Q: A tryptophan flanked by arginines marks this site on SdhE, an FAD assembly factor from a Gammaproteobacteria bacterium. The binder is an antibody Fv.

The target sequence: MERRLRWQCRRGLLELDLLLLRFVDEQYFTLDADNQQVFQALLKLPDQTLLSWVQGQEIPADEFKNIIINITQ

The starting design: VH: QVQLVQSGGEVKKPGASVKVSCKASGYTITQYQTSWVRQAPGQGLEWMGWIFPKIRWTKYAQKVQGRVSMTIDTHTSTANMELRSLRSDDTAVYYCAKGDGGVGEISPFEQLDVWGQGTTVTVSS VL: DVVMTQSPLSLPVTLGQPASISCRSSQSLDDSRGYNYLSWFQQRPGQSPRRLIYKVSNRASGVPDRFSGSGSGTDFTLKISRVEAEDVGVYYCMQYDDIIYTFGGGTKVEIK

This is the structural model for those sequences.
């Protein structure tokens, strides 16, 4: 369960992987079900999209803005 | 040229605290993970935790959670581990070790490639 | 936590003969991309540990080619093709999958 979630965070991009894994370690399990589903949907997006958002090169889609902020803090 | 040099051995009483220092040279300490590993007399290696300074992420082994603090002093290029509320079973040699893999690496965490010389901490009444 | 079990606990060997050390994990160390997160360390008497092998089979810099690693999933092996006197010490496997690290209990290699 938690291990399967961490496997989904391992994209092979060190800085992205670290940020996603830290979020799972520190925040994910404190979220309500709706926000957990937002994170799970985020993990289905392409690596290039996620990288561009966490690096601040593109503005995240509205439904992901808050979770990206929490991932990068 | 990469080197980790640790502070000298210490003798402490139960209930005290100890701070072990680990000075890094030959690399930028904030770009890599630093791990702490201890070894009780005649025993195996026990991971205590690590710190990733760049993303401000620190993880401690459950056994020492609540009693340990790991920090980085960037000005002196030094990793510090403080263990509080010492008990006799904290008697051990304490090692720091450098993670492999920094900014721009595509490899997963390649860990513990360079080790300090060890710091003996003895806890006795 | 992933538990790492090494065998044997003690391994007396004759100089020039091969040695084999087993490490078993309580969970698979394979990731979705085929990487295995297992390293081997050597600790000679009175010294700090030294990394020998990372990602199962990759020798660290300066490690002689008589050391080799193999395995996948839950079963891993360190082999020394011909034991030399300097190989005396304790050998540890370590998993570094995900967030926490776990060492095996160690295998003491001795010359008999």
């Amino acid at each position: 369960m938690e291990r399967r979630l961490r496997w989904q965070c391992r994209r092979g991009l060190l800085e992205l992987d670290l940020l996603l894994l830290r979020f799972v370690d520190e925040q994910y399990f404190t979220l309500d079900a709706d926000n957990q589903q937002v994170f799970q949907a985020l993990l289905k997006l392409p690596d290039q999209t996620l990288l561009s958002w966490v690096q601040g090169q593109e503005i995240p889609a509205d439904e992901f803005k808050n979770i990206i902020i929490n991932i990068t803090q | 040229q990469v080197q980790l040099v640790q502070s000298g051995g210490e003798v402490k009483k139960p209930g005290a605290s100890v701070k072990v220092s680990c000075k890094a040279s030959g690399y930028t300490i904030t770009q890599y993970q630093t791990s702490w590993v201890r070894q009780a007399p005649g025993q195996g290696l026990e991971w205590m935790g690590w710190i990733f300074p760049k993303i401000r992420w620190t993880k401690y082994a459950q056994k020492v959670q609540g009693r340990v603090s790991m920090t980085i002093d960037t000005h002196t290029s030094t990793a510090n581990m403080e263990l509080r509320s010492l008990r006799s079973d904290d008697t051990a040699v304490y090692y720091c070790a450098k993670g492999d893999g920094g900014v721009g690496e595509i490899s997963p965490f390649e860990q513990l490639d360079v080790w300090g010389q060890g710091t003996t901490v003895t806890v006795s009444s | 936590d992933v538990v790492m079990t090494q065998s044997p606990l003690s391994l007396p060997v004759t100089l020039g003969q091969p040695a084999s050390i087993s490490c078993r994990s309580s969970q698979s160390l394979d990731d979705s991309r085929g990487y295995n997160y297992l390293s081997w360390f050597q600790q000679r008497p009175g010294q700090s540990p030294r990394r020998l092998i990372y990602k199962v089979s990759n020798r660290a810099s300066g490690v002689p080619d008589r050391f080799s690693g193999s395995g996948s999933g839950t079963d891993f092996t360190l082999k020394i093709s011909r034991v030399e006197a300097e190989d005396v010490g304790v050998y540890y496997c370590m998993q570094y999958d995900d967030i926490i690290y776990t060492f095996g209990g160690g295998t003491k290699v001795e010359i008999k």

How do they meet?

A: Every structure and outcome here is computed, and none has been tested experimentally. Numbering runs sequentially along each chain; binder residues are marked heavy or light, and the rest are the target's. The light chain faces Trp7 and the basic Arg3, Arg6 and Arg10. The heavy chain covers a helical patch around Leu18 and Leu21, bordered by Glu15, Arg22 and Asp25. Each round is compared with the baseline, the best design so far.

Q: We begin with heavy I55A and light D31Y/R33Y. Heavy Ile55 rests on Leu18 and hydrogen-bonds to Arg22 through its backbone, light Asp31 lies against Trp7, and light Arg33 grazes Arg10 to Gly12. Do these mutations improve recognition?

A: No, predicted recognition is far worse. No reliable pose emerges, so contacts cannot show which mutation is responsible.

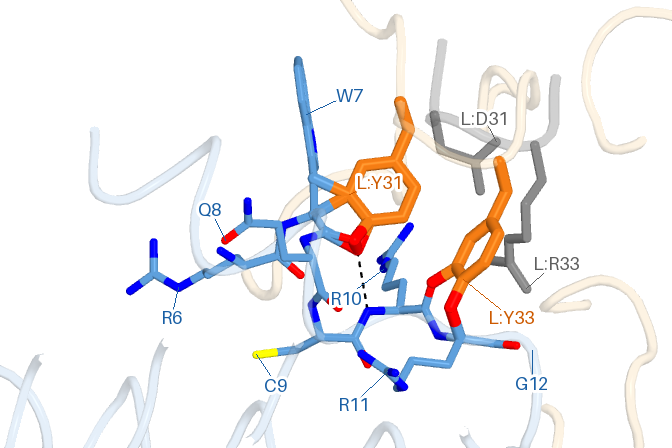
Light D31Y/R33Y near Trp7, Arg10 and Arg11, with old side chains gray, new ones orange and target residues blue. Only one of the repeated predictions is pictured each time, with dashes for its possible hydrogen bonds; the text follows the consensus of the predictions, so the two can differ.

Q: Heavy Phe52 sits against Leu18, and light Asp31 against Trp7. Does the antibody bind better with heavy F52I and light D31G?

A: Yes, it is predicted to bind better, and this becomes the baseline. Heavy Ile52 keeps Leu18, though heavy Phe109 loses it. Light Gly31 only brushes Trp7, while light Arg33 gains a salt bridge to Asp47 and approaches the like-charged Arg11. Glycine may let that loop settle differently, but neither mutation is tested alone.

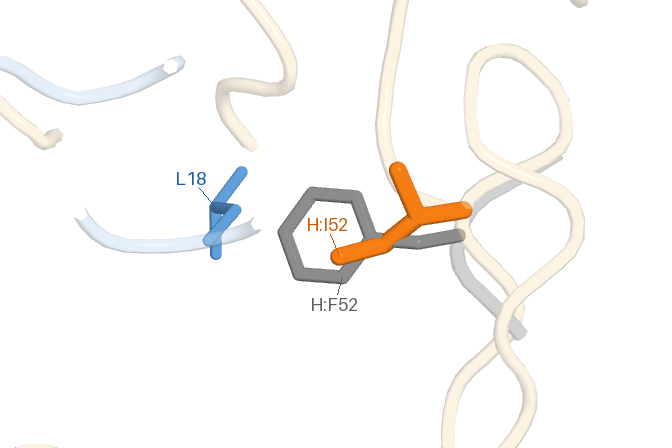
Heavy F52I beside target Leu18.

Q: Light Asp97 now forms a salt bridge with Arg3 and hydrogen bonds with Trp7 and Arg10; light Asp98 skims Arg3, Arg6 and Arg10. Is complex formation favoured or disfavoured by light D97V/D98Q?

A: Disfavoured, in the prediction. Neither new residue holds a contact, and light Ser28 loses Arg3. Removing two negative charges probably weakens attraction to the arginine cluster.

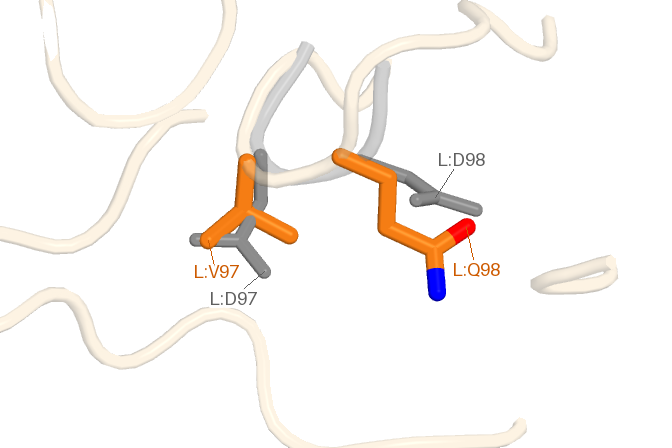
Light D97V/D98Q, with the old binder laid onto the new pose.

Q: Heavy Gly102 lightly touches Leu14 and Glu15, light Tyr96 grazes Arg10, and light Ile99 contacts Arg6, Leu21 and Asp25. Should heavy G102P with light Y96K/I99L bind worse than the baseline?

A: Yes, it is expected to bind far worse. The pose shifts: heavy Pro102 brushes Leu14, light Lys96 has no steady partner, and light Leu99 meets Leu18 and Leu21. Despite gains elsewhere, heavy-chain contacts with Arg22 and Asp25 are lost. A stiffened loop or a positive charge near Arg10 could be responsible.

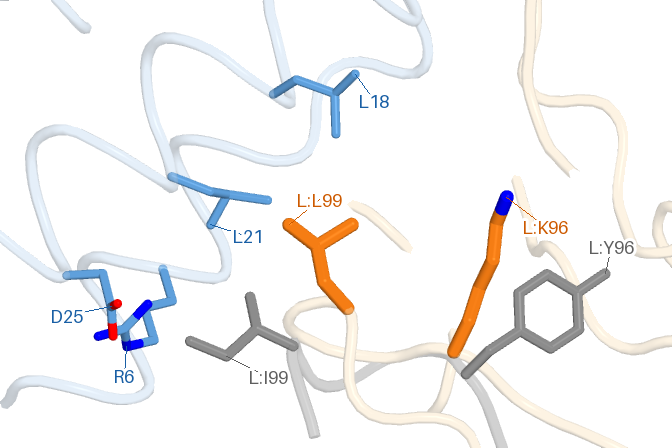
Light Y96K/I99L with target Arg6, Leu18, Leu21 and Asp25.

Q: Heavy Ser107 contacts Leu14, light Ser32 hydrogen-bonds to Trp7's backbone, and light Asp97 engages Arg3, Trp7 and Arg10. Is heavy S107T with light S32D/D97S favourable or unfavourable for binding?

A: Unfavourable, as modelled. Heavy Thr107 scarcely reaches Leu14. Light Asp32 pairs with Arg4 and touches Gln8, but light Ser97 keeps only the backbone bond to Arg10. The new salt bridge apparently cannot offset the losses.

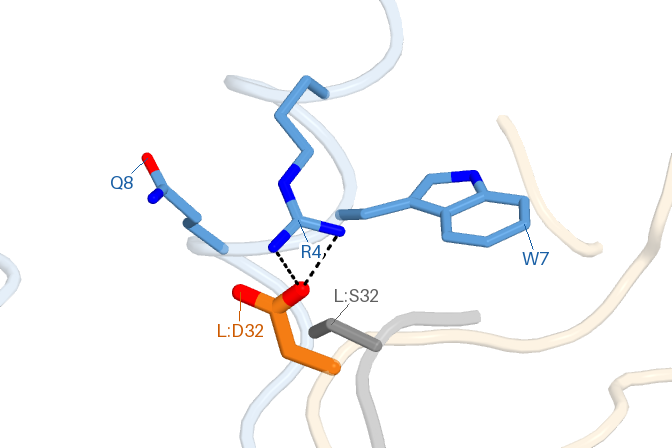
Light S32D with target Arg4, Trp7 and Gln8.

Q: Heavy Trp57 spans Leu18, Leu21, Arg22 and Asp25, hydrogen-bonding to the last. Light Arg33 lies against Arg11 and pairs with Asp47. Does heavy W57Y with light R33Q improve recognition?

A: No, computed recognition worsens greatly. Heavy Tyr57 loses Leu18 and the hydrogen bond, while light Gln33 keeps Arg11 without the salt bridge. The smaller ring probably covers the helix less well, though the missing charge may matter too.

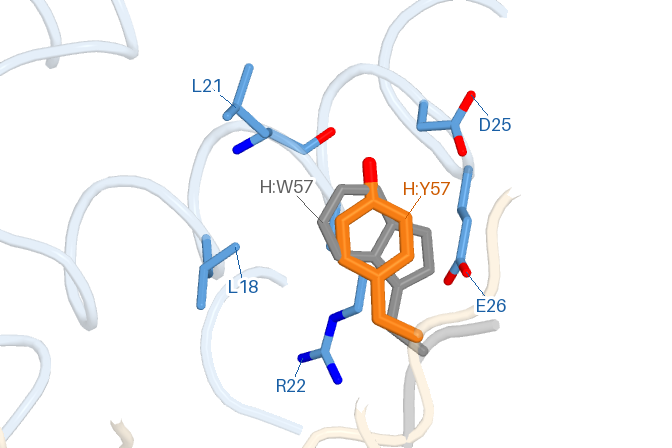
Heavy W57Y with target Leu18, Leu21, Arg22 and Asp25.

Q: Heavy Ser107 touches Leu14; light Tyr35 rests on Arg11 and Gly12 and hydrogen-bonds to Arg11's backbone. Is binding better with heavy S107Q and light Y35F?

A: No, it is predicted to be about the same, so the baseline stays. Heavy Gln107 just grazes Gly12, and light Phe35 lies along Arg10, Arg11 and Gly12. The tyrosine's hydroxyl seems dispensable when the ring remains.

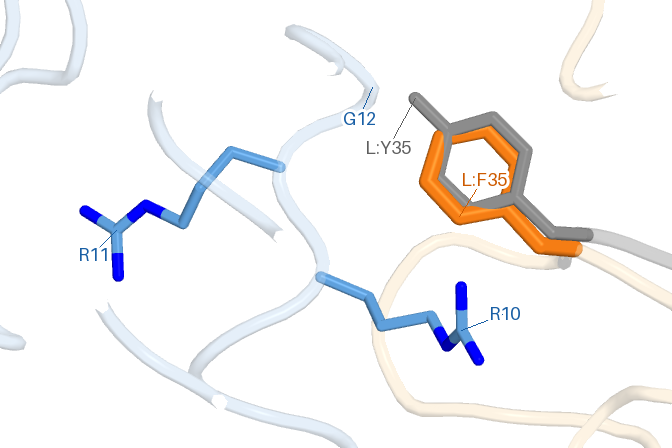
Light Y35F with target Arg10, Arg11 and Gly12.

Q: Heavy Phe109 presses against Arg10 and Leu14, and light Ser28's backbone bonds to Arg3. Do heavy F109R and light S28D favour or disfavour the complex?

A: They disfavour the modelled complex. Light Asp28 keeps the backbone bond, but heavy Arg109 finds no lasting contact, and light Tyr37 loses Arg10. Replacing a hydrophobic ring with a positive charge beside an arginine is the likelier cause.

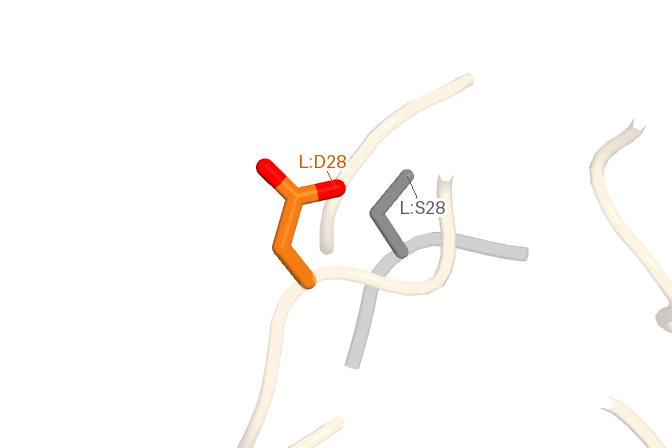
A close view of light S28D.

Q: Light Ser28 has that bond to Arg3, and light Ile99 sits among Arg6, Leu21 and Asp25. Should light S28R/I99L bind worse than the baseline?

A: Yes, weaker binding is predicted. Light Arg28 preserves the bond, but light Leu99 holds only Leu21, and heavy Lys59 no longer rests on Asp25. Isoleucine's branching may fit better, and extra positive charge may be unwelcome near Arg3.

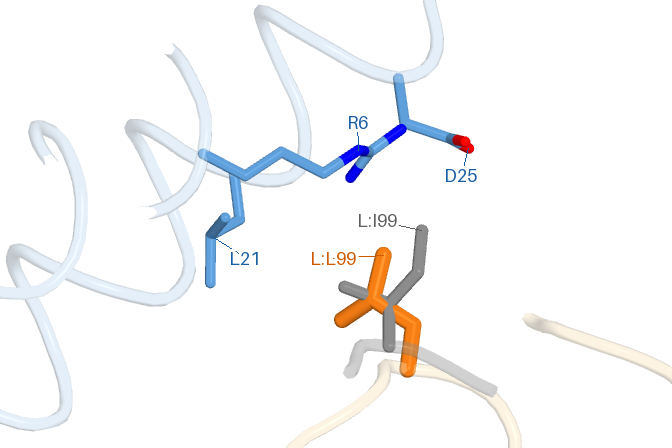
Light I99L with target Arg6, Leu21 and Asp25.

Q: Heavy Trp57 covers the Leu18 patch, light Asp30 brushes Trp7, and light Asp97 holds Arg3, Trp7 and Arg10. Is heavy W57K with light D30L/D97W favourable or unfavourable?

A: Strongly unfavourable for predicted binding. The pose is too uncertain to interpret, though losing two well-connected side chains is a plausible cause.

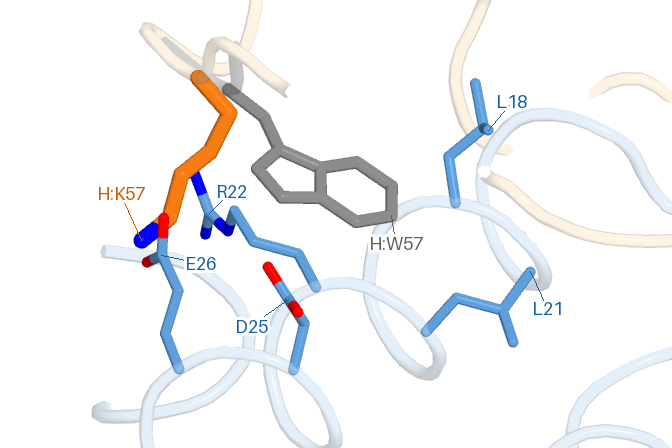
Heavy W57K laid onto the earlier pose, near target Leu18, Leu21, Arg22 and Asp25.

Q: Heavy Ile55 lies against Leu18 and Arg22, while light Asp97 has those same three partners. Does heavy I55R with light D97N improve recognition?

A: No, recognition is expected to fall sharply, and there is no dependable pose to explain it. Possibly arginine is repelled by Arg22, while neutral asparagine cannot replace the salt bridge to Arg3.

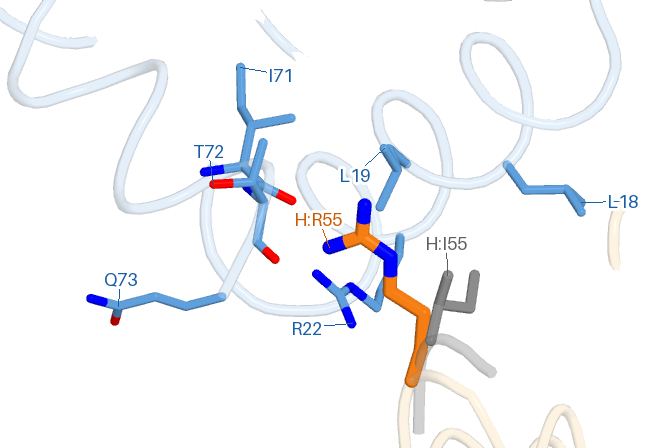
Heavy I55R laid onto the earlier pose, near target Leu18, Leu19 and Arg22.

Q: Light Leu29 grazes Arg3, light Tyr35 covers Arg11 and Gly12, and light Asp98 skims the arginine cluster. Does light L29W/Y35S/D98Q bind better?

A: No, modelled binding is worse. Light Trp29 meets Trp7 and light Gln98 meets Arg3 and Arg6, but light Ser35 holds nothing, and light Asp97 loses its salt bridge to Arg3. The added packing seems not to repay the lost ring and charge pairing.

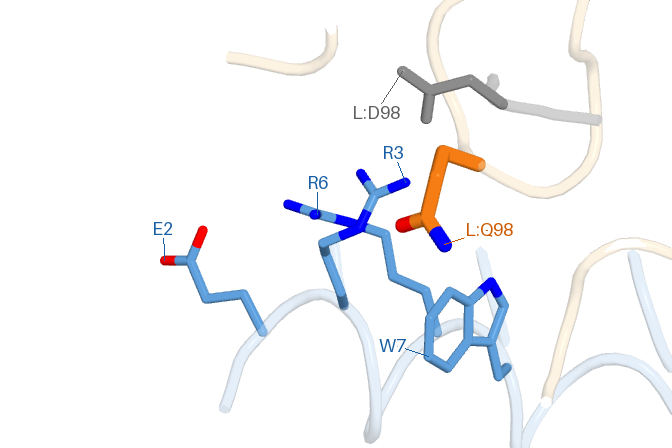
Light D98Q with target Glu2, Arg3, Arg6 and Trp7.

Q: Heavy Ile55 contacts Leu18 and Arg22, heavy Val103 touches Glu15, and light Ser32 bonds to Trp7's backbone. Is complex formation favoured or disfavoured by heavy I55M/V103F with light S32G?

A: Neither; the prediction is about the same, and the baseline stands. Heavy Met55 keeps those contacts and adds Leu19, heavy Phe103 stays on Glu15, and light Gly32 loses touch. Another hydrophobic residue seems acceptable at heavy 55, though gains and losses could be cancelling.

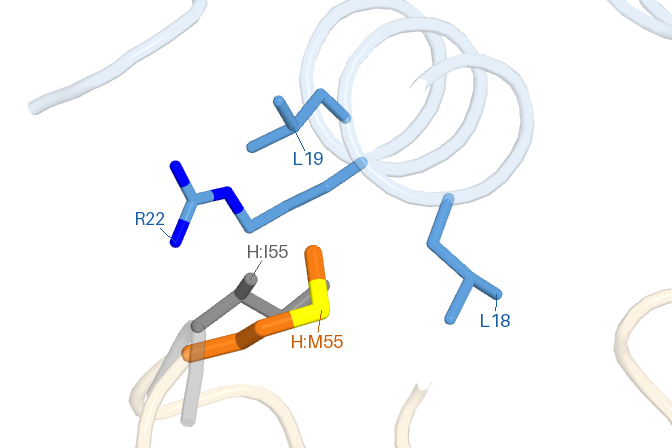
Heavy I55M with target Leu18, Leu19 and Arg22.

Q: Heavy Trp57 reaches from Leu18 to Asp25, and light Gly31 hardly meets Trp7. Should heavy W57D with light G31M bind worse than the baseline?

A: Yes, far worse by prediction, with no trustworthy pose. Aspartate would presumably cover leucines poorly and repel Asp25, while methionine might crowd the light-chain loop.

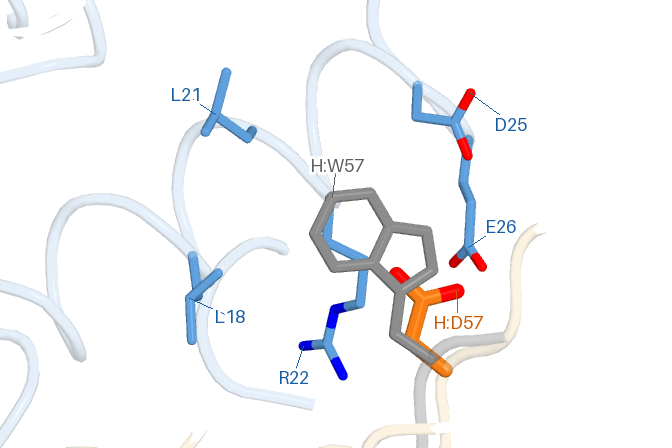
Heavy W57D laid onto the earlier pose, near target Leu18, Leu21, Arg22 and Asp25.

Q: Heavy Ile52 touches Leu18, heavy Val103 touches Glu15, and heavy Pro108 has no steady partner. Is heavy I52F/V103G/P108R favourable or unfavourable for binding?

A: Strongly favourable, as computed, and it becomes the baseline. In a shifted pose, the restored heavy Phe52 covers Leu14, Glu15 and Leu18, and heavy Gly103's backbone bonds to Glu15. Heavy Arg108 lies over Gly12 and Leu14 and forms a salt bridge with Asp17. Heavy Gln33 and heavy Trp50 gain Leu14 and Leu18 respectively, while some contacts with Arg22 and Asp25 go. Fuller coverage from Leu14 to Leu18 probably outweighs that, though no single mutation can take the credit.

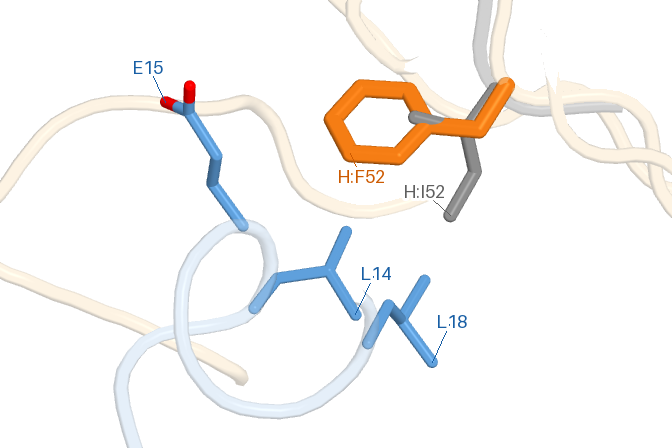
Heavy I52F with target Leu14, Glu15 and Leu18, the old binder laid onto the new pose.

Q: Heavy Ser107 now brushes Gly12, and heavy Arg108 engages Gly12, Leu14 and Asp17. Does heavy S107D/R108P improve recognition?

A: No, predicted recognition is much poorer. Heavy Asp107 holds nothing, and heavy Pro108 keeps Gly12 and Leu14 without the salt bridge. Several other contacts with Leu14 and Leu18 vanish, despite some gains. This suggests the arginine matters, although an added acid near Asp17 could also hurt.

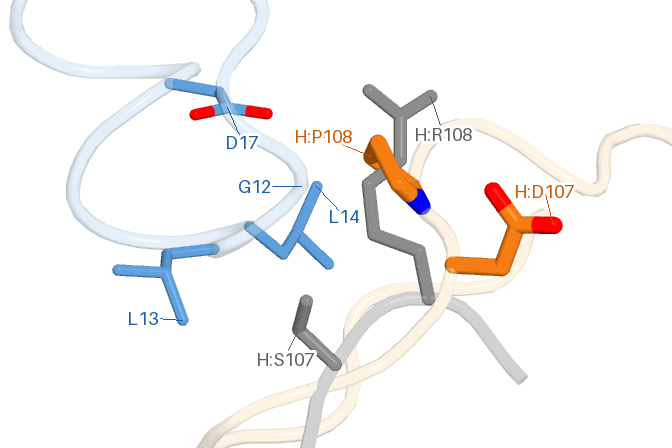
Heavy S107D/R108P with target Gly12, Leu13, Leu14 and Asp17.

Q: Heavy Trp57 now rests on Leu18 and Arg22, and light Tyr37 grazes Gly12. Is binding better with heavy W57R and light Y37R?

A: No, it is predicted to be far worse. Heavy Arg57 bonds to Gln73's backbone but leaves Leu18 and sits against the like-charged Arg22. Light Arg37 pairs with Asp17, yet heavy Ile55 and heavy Gly103 lose their backbone bonds. Repulsion and reduced hydrophobic cover are likely contributors.

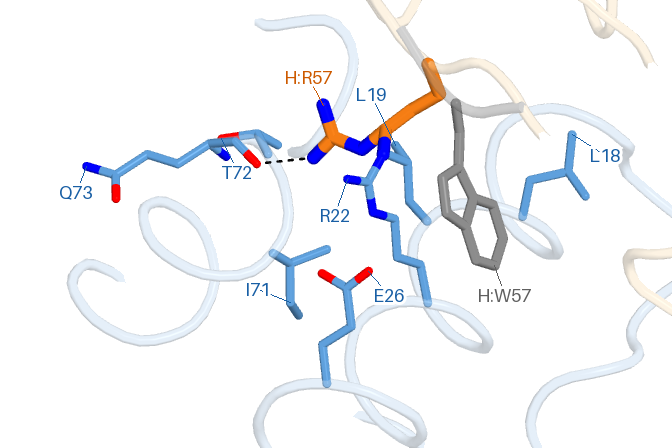
Heavy W57R with target Leu18, Arg22 and Gln73.

Q: Which design comes out best?

A: The one carrying light D31G and heavy V103G/P108R, with heavy Phe52 as it began. It is predicted to bind far better than the start, with a confidently modelled interface.

Its sequence: VH: QVQLVQSGGEVKKPGASVKVSCKASGYTITQYQTSWVRQAPGQGLEWMGWIFPKIRWTKYAQKVQGRVSMTIDTHTSTANMELRSLRSDDTAVYYCAKGDGGGGEISRFEQLDVWGQGTTVTVSS VL: DVVMTQSPLSLPVTLGQPASISCRSSQSLDGSRGYNYLSWFQQRPGQSPRRLIYKVSNRASGVPDRFSGSGSGTDFTLKISRVEAEDVGVYYCMQYDDIIYTFGGGTKVEIK

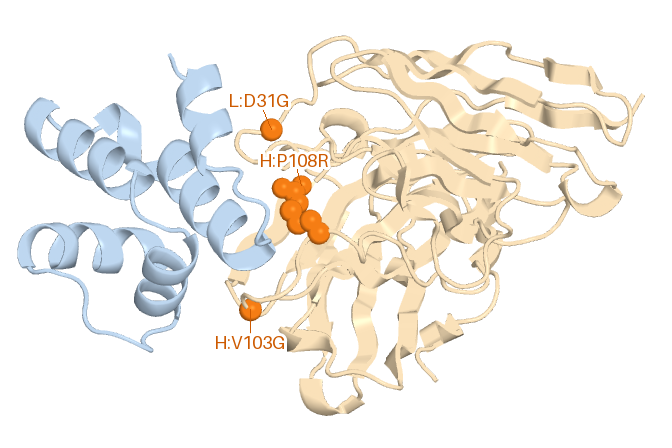
The whole final complex, target pale blue and binder pale orange, with side chains that differ from the start as orange spheres.

Q: What does this target want from a binder?

A: The predictions favour hydrophobic cover over Leu14, Leu18, Leu19 and Leu21: aromatic rings at heavy 50 and 52, tryptophan at heavy 57, isoleucine or perhaps methionine at heavy 55, and isoleucine at light 99. Around that core they favour complementary charges, with heavy Arg108 at Asp17, heavy Lys54 at Glu15, light Arg33 at Asp47, and light Asp97 and light Asp98 facing the cluster around Arg6 and Arg10. Glycine appears to suit light 31 and heavy 103, and a ring light 35 and heavy 109.

They argue against replacing heavy Trp57, neutralising the light-chain acid pair, or adding positive charge beside Arg10 or Arg22. Because every round combines mutations, these preferences for individual positions remain inferences.